A protein surface that combines exposed hydrophobic side chains with positive charges poses a double problem: a binder must cover the greasy parts while leaving the charges paired or in water. The target here, the Lederbergia protein Control of nitrate reduction, presented such a surface. All structures and effects described were predicted by computer, and binding was never measured.

Target sequence: MKERQAKYQTEVNQLKDRYQFDLVSLALTQSVEDQFVLKWKYAAGNLNDRYKRITLYSGKGIAGIVFKTGKSLVIENIHKEIHGKDLFNYPIVMSESLQSIGAIPLWANHRVEGVLLVGYRNDQVITAPLIEQLQNEIAAVFQPFTGREMLPCE

Starting minibinder, 67 residues: NKYREVAAKFEELLRELASKVGGSKASLRKAMKALSDHIEENKDYLPESVQDNAYVLLEALEDELKQ

Co-folded model of the target and the binder:
Amino acid sequence: MKERQAKYQTEVNQLKDRYQFDLVSLALTQSVEDQFVLKWKYAAGNLNDRYKRITLYSGKGIAGIVFKTGKSLVIENIHKEIHGKDLFNYPIVMSESLQSIGAIPLWANHRVEGVLLVGYRNDQVITAPLIEQLQNEIAAVFQPFTGREMLPCE
Amino acid sequence: NKYREVAAKFEELLRELASKVGGSKASLRKAMKALSDHIEENKDYLPESVQDNAYVLLEALEDELKQ
Repeated sequence: MKERQAKYQTEVNQLKDRYQFDLVSLALTQSVEDQFVLKWKYAAGNLNDRYKRITLYSGKGIAGIVFKTGKSLVIENIHKEIHGKDLFNYPIVMSESLQSIGAIPLWANHRVEGVLLVGYRNDQVITAPLIEQLQNEIAAVFQPFTGREMLPCE
Repeated sequence: NKYREVAAKFEELLRELASKVGGSKASLRKAMKALSDHIEENKDYLPESVQDNAYVLLEALEDELKQ
């Protein structure tokens, strides 16, 4: 049964509503031409469907960086922190007009198998404390994933 | 070889495009067209993912120019 795929879209929608994000998107690993890549599979609040056409390799783009490092990423103000050609490394930020973002690794089987992106387009700011809170909630929201390789307090 | 030449030119055009963001609309449009023309002329020598990512960027820039 494909309940997990339908559940991920539901969870993405619920996260968007709960935190009032402008965008929530989930990238998952897949094999393309003998390489593991990340594809944005689920989104809520997207302005268009361009995100589906993006393919990210390890170390490339937001999802690729989080996949490679296994660590969350926060950019509180895109226009202040991302300069020139580096913005072109983040096609989803450009395509979805994001101003502030956070990205969280989704861990399973001792590896990153997905990346959760959240963002605002206007005056609201994604902060490190907010991302830490979301990391701690991943196990409850996106089973079987966790936000870190090891859960705290075990 | 042809793959290397096409890839090197693609990267050059992408850098030129990035350098035109925040400049005049005319210079940005010219850089966008140069990149899209290069992609269309050389589809067989560029990975599909590179083409797709580039068109996502070009479409986003076009939307900004319409504002």

In the starting model, binder helix 1 lay against target K85 and F88. Helix 3 reached the target's hydrophobic F88, P91 and M94, its loop residues I54, T55 and Y57, and its charged R50 and R53. Each step edited the baseline, meaning the best binder so far.

The first step combined A8D and A18F in helix 1 with S49D in helix 3, and was predicted to weaken binding. F18 reached target G84 and L87 but lacked alanine's contact with target F88. D49 lost serine's hydrogen bond to target Y57, while position 8 stayed off the interface. No single edit could be blamed.

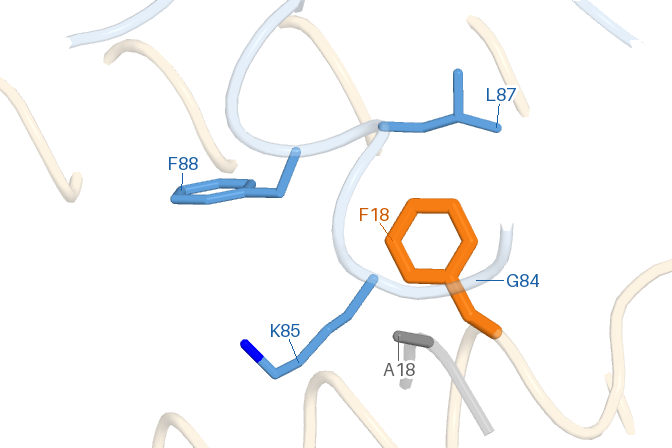
A18F beside target G84, K85, L87 and F88, with the old side chain gray, the new one orange and target residues blue. In every panel, a dashed line is a polar contact in that particular model; the text goes by what most predictions agree on, which may be fewer bonds.

L14R, L17Q and A18R, all in helix 1, were expected to hurt. The original side chains all touched target F88, and none of their replacements did, with R14 moving to target M94. Polar groups probably made a poor cover for the aromatic ring.

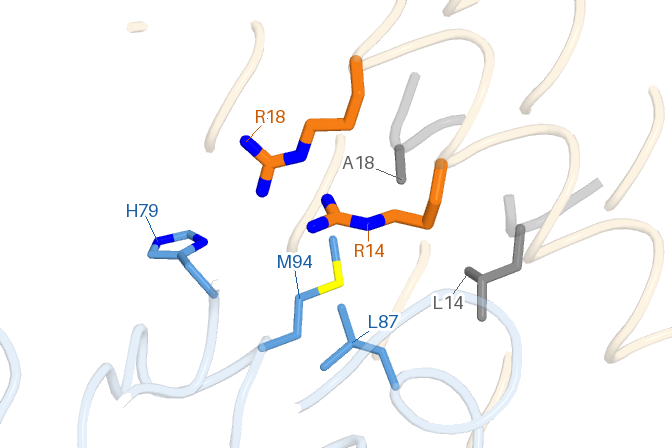
A18R and L14R near target H79, L87 and M94, with the old binder overlaid on the new pose.

With A18F in helix 1 and Y55F and L57I in helix 3, the design was predicted to bind better. This time F18 lay against target G84, K85, L87, F88 and M94, plausibly filling space that alanine had left open. I57 kept leucine's partners, and F55 made no lasting contact. Binder F10 and N53 gained target F88 as L17 and V21 left it, E11 formed a salt bridge with target K85, and S49 lost its hydrogen bond. All three edits entered the baseline and shared the credit.

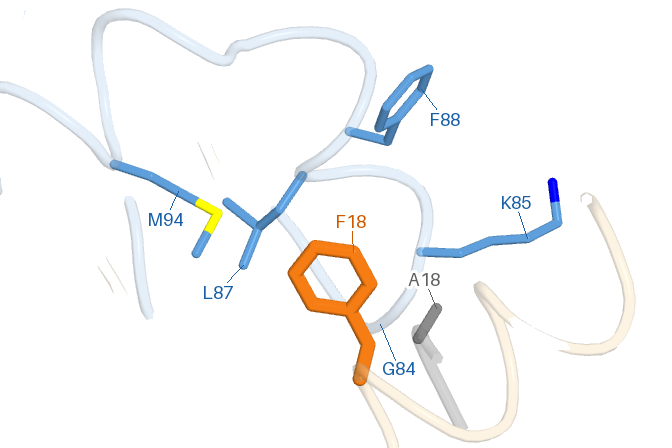
A18F with target G84, K85, L87, F88 and M94.

N53E, in helix 3, was predicted to weaken binding greatly. Asparagine had hydrogen-bonded to the backbone of target T55 and touched target I54 and F88. Glutamate traded these for a salt bridge with target K60. Longer and unable to donate a hydrogen bond, it apparently suited this loop poorly.

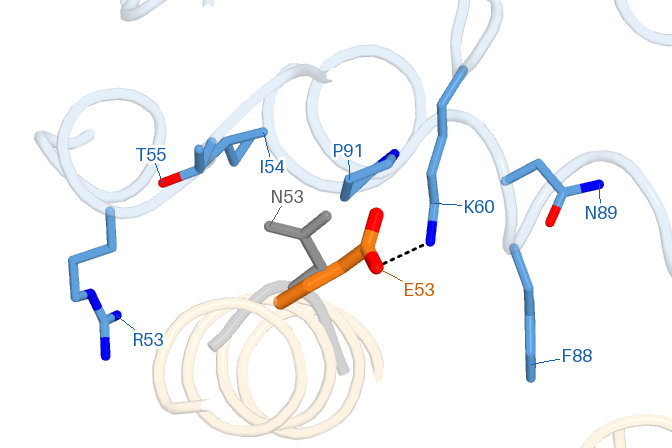
N53E among target R53, I54, T55, K60, F88 and P91.

The helix 3 edits D52R, E59M and A60P were expected to hurt badly, and the binder could no longer be placed reliably. E59 had formed salt bridges with target R50 and R53. Removing that acid, adding positive charge nearby and putting proline in a helix could each have contributed.

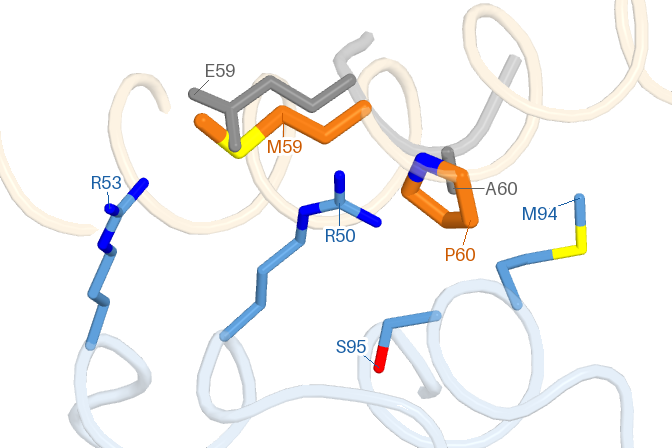
E59M and A60P near target R50, R53, M94 and S95.

R15K, in helix 1, left predicted binding about the same and was not kept. Arginine had rested against target K85, whereas lysine only grazed it, suggesting that this contact mattered little.

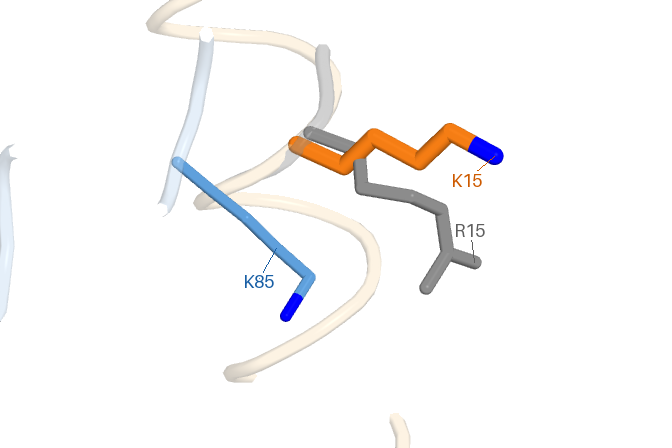
R15K beside target K85.

F18Y, also in helix 1, gave a design predicted to bind worse. Tyrosine kept target G84 and F88 and reached H83, but lost target K85, L87 and M94. Its added hydroxyl was probably hard to accommodate against that largely hydrophobic patch.

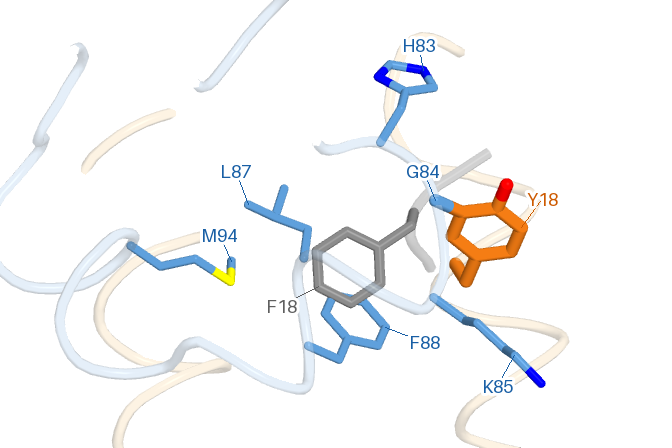
F18Y with target H83, G84, K85, L87, F88 and M94.

Together, V56A, E59N and L61Y in helix 3 were predicted to weaken binding sharply, leaving no dependable model of the complex. V56 had nestled against target R50, R53 and I54, E59 had paired with those arginines, and L61 had touched target M94. Packing and charge pairing may have suffered together.

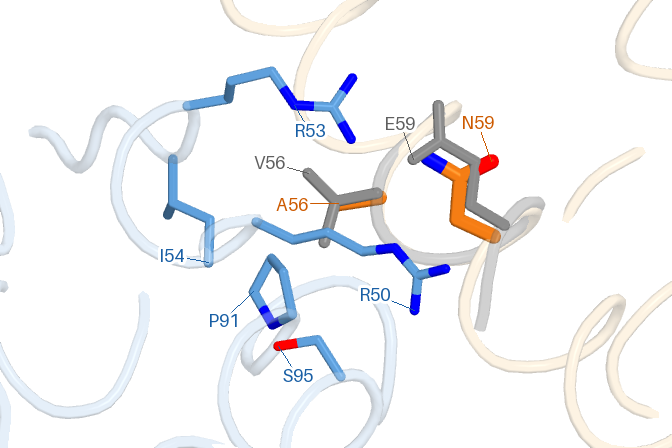
V56A and E59N, overlaid on the earlier pose, near target R50, R53 and I54.

V50H, E59Y and D63Y, along the same helix, were expected to hurt severely. The binder's position became uncertain, so only the old contacts offered clues. V50 had merely brushed target F88, but E59 and D63 had both paired with target R50, whose charge neutral tyrosines could not balance.

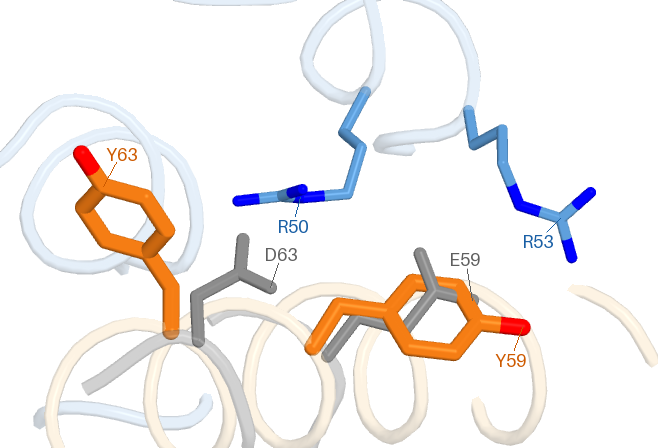
E59Y and D63Y beside target R50 and R53.

A step combining E11F and F18I in helix 1 with I57A in helix 3 was predicted to weaken binding greatly. F11 lost the salt bridge to target K85, I18 reached only target K85 and F88, and A57 lost target P91. The smaller side chains likely left the hydrophobic patch underfilled.

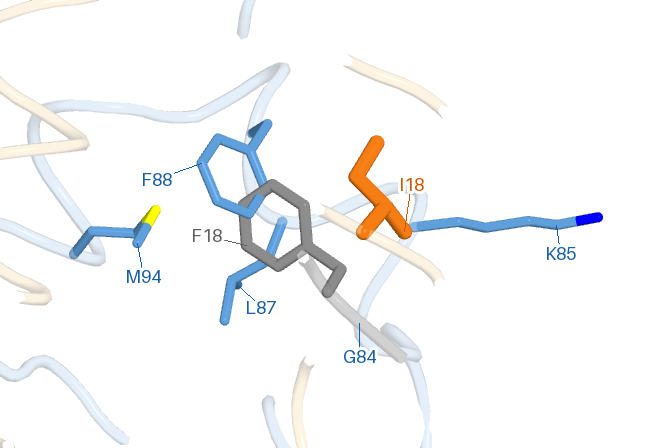
F18I with target G84, K85, L87, F88 and M94.

With F18L alone, the design was predicted to bind far worse. Leucine retained target G84, K85 and F88 but fell short of L87 and M94, and binder F10, E11 and R15 lost contacts too. Hydrophobicity seemed insufficient without the reach and flat shape of phenylalanine.

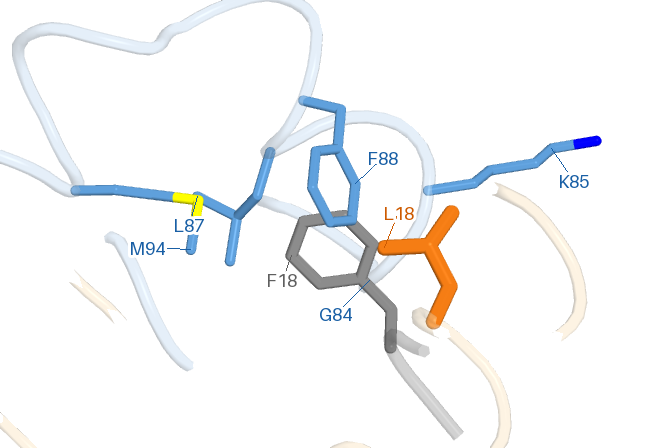
F18L with target G84, K85, L87, F88 and M94.

E11S and R15H in helix 1, with A60P in helix 3, were expected to hurt a great deal. The salt bridge to target K85 vanished, and H15 scarcely met that lysine. P60 made firmer contact with target R50 and S95 than alanine had, but proline lacks a backbone amide hydrogen and may have strained the helix.

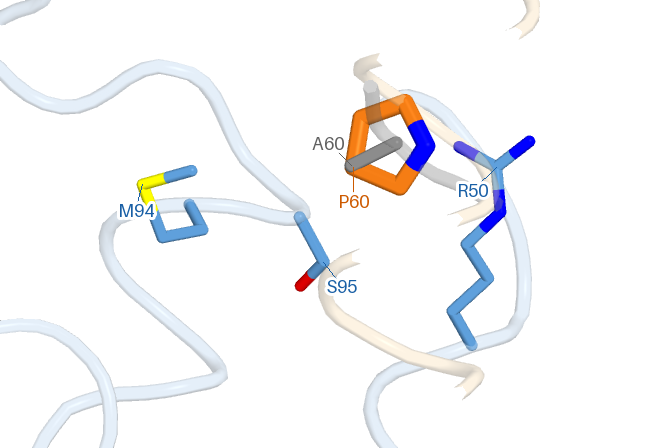
A60P near target R50, M94 and S95.

R15N in helix 1, with E59K and A60G in helix 3, was predicted to weaken binding. N15 and G60 kept the earlier contacts, while K59 lost the salt bridges to target R50 and R53. Charge reversal was a likely cause, perhaps softened by a new bridge from binder D52 to target R53. Glycine may also have loosened the helix.

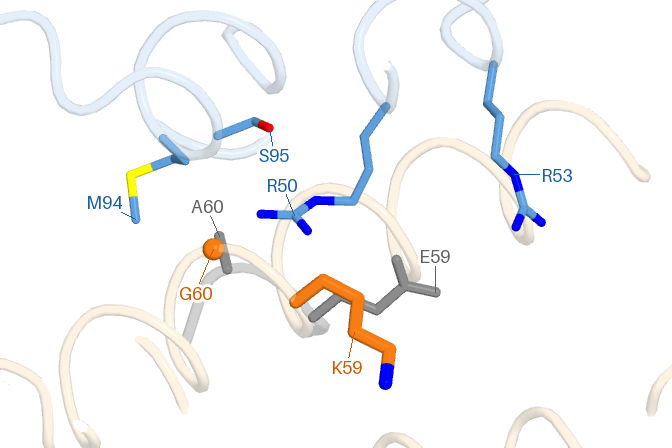
E59K and A60G near target R50, R53, M94 and S95.

S49N, in helix 3, was expected neither to help nor to hurt. Asparagine kept target T55 and added target Y57, a reminder that extra contact need not improve a design. The baseline retained serine.

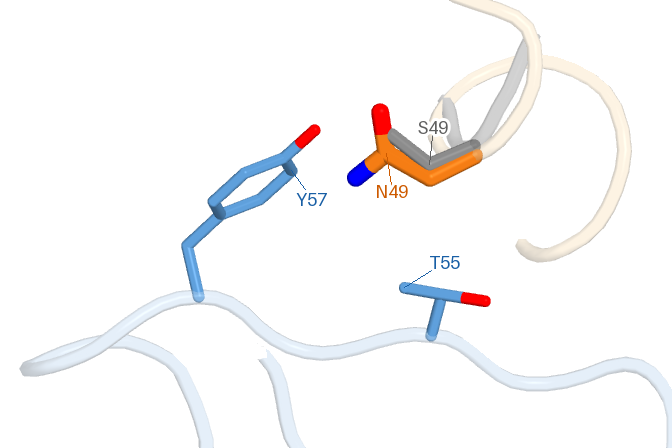
S49N beside target T55 and Y57.

The helix 1 edit L14F was expected to hurt. Phenylalanine touched target F88 as leucine had, but binder F10 lost that ring, and E11 and R15 lost target K85. The added bulk may have nudged its neighbours away.

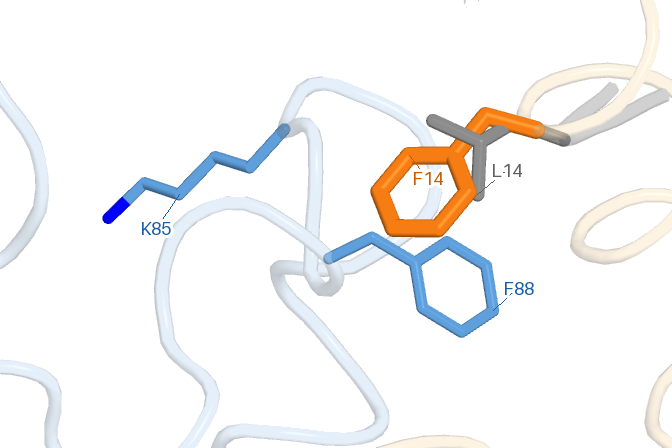
L14F beside target K85 and F88.

The helix 3 edit I57V was predicted to strengthen binding and joined the baseline. Valine, one carbon smaller, still met target F88, P91 and M94, while binder S49 settled against target Y57. The helix may have seated more comfortably, though these similar contacts did not fully explain the gain.

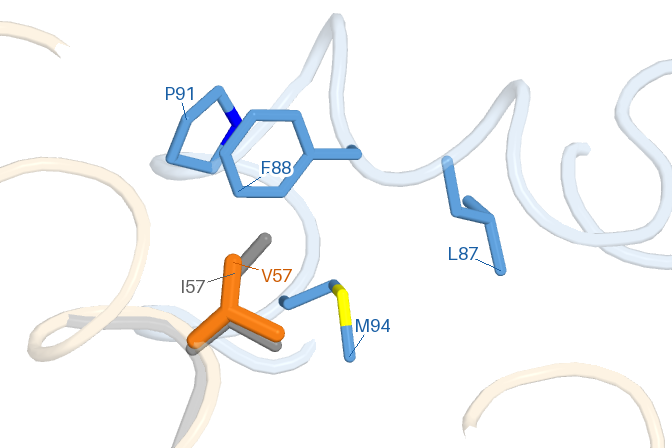
I57V with target L87, F88, P91 and M94.

K20R in helix 1, with S49D and A54S in helix 3, made little difference to predicted binding and was not carried forward. Position 20 stayed off the interface, and S54 still touched target F88. D49 remained against target T55 and Y57 but lacked the hydrogen bond to Y57 that serine had regained, suggesting that the bond was dispensable here.

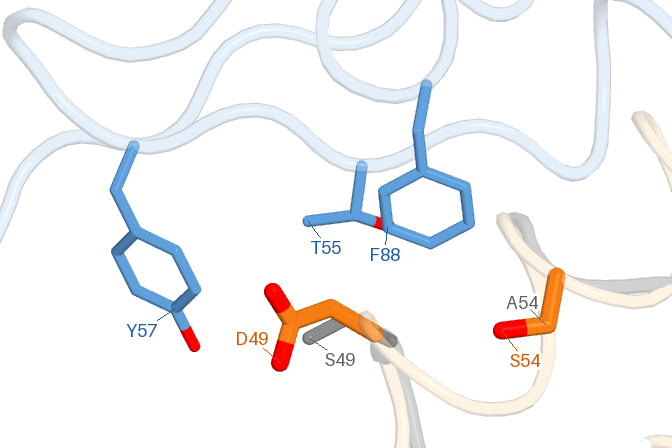
S49D and A54S near target T55, Y57 and F88.

With V56P in helix 3, the design was predicted to bind far worse, and no trustworthy arrangement of the complex emerged. Valine had sat against target R50, R53 and I54. Proline probably disturbed both that packing and the helix supporting it.

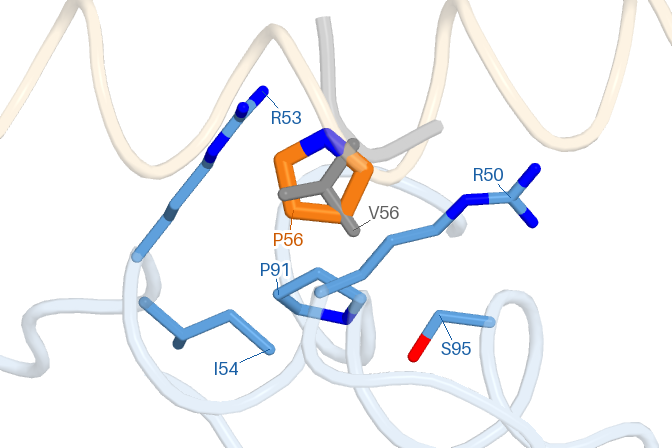
V56P near target R50, R53, I54, P91 and S95.

The best design overall carried A18F, Y55F and L57V, the last by way of isoleucine, and was predicted to bind better than the start, with a confidently modelled interface.

Final sequence: NKYREVAAKFEELLRELFSKVGGSKASLRKAMKALSDHIEENKDYLPESVQDNAFVVLEALEDELKQ

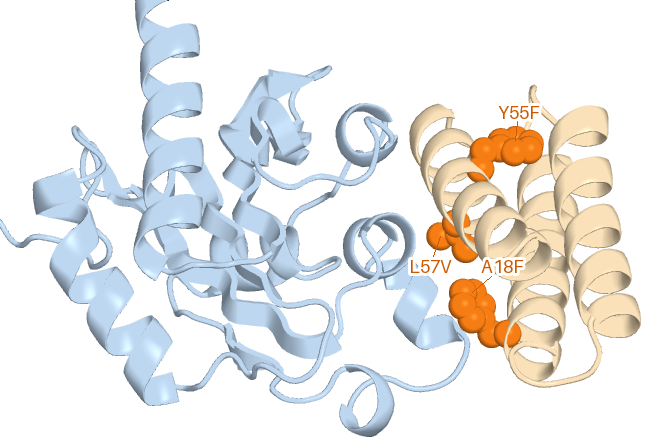
The whole final complex, with the target pale blue, the binder pale orange and side chains that differ from the start as orange spheres.

Against this target, the predictions favored a closely fitted hydrophobic cover over L87, F88, P91 and M94. On the binder, that meant phenylalanine at 18 rather than leucine or tyrosine, leucine at 14 rather than phenylalanine, and valine at 57 rather than isoleucine. Around this core they favored N53 for the backbone of target T55 and V56 against target R50, R53 and I54. They also leaned toward acids at binder positions 59 and 63 for the target's arginines and at 11 for its K85, although that evidence came from combined edits. Binder positions 15 and 49 tolerated some polar substitutions. The changes to avoid were proline in helix 3, positive charge facing the arginines, and long polar side chains where helix 1 covered target F88.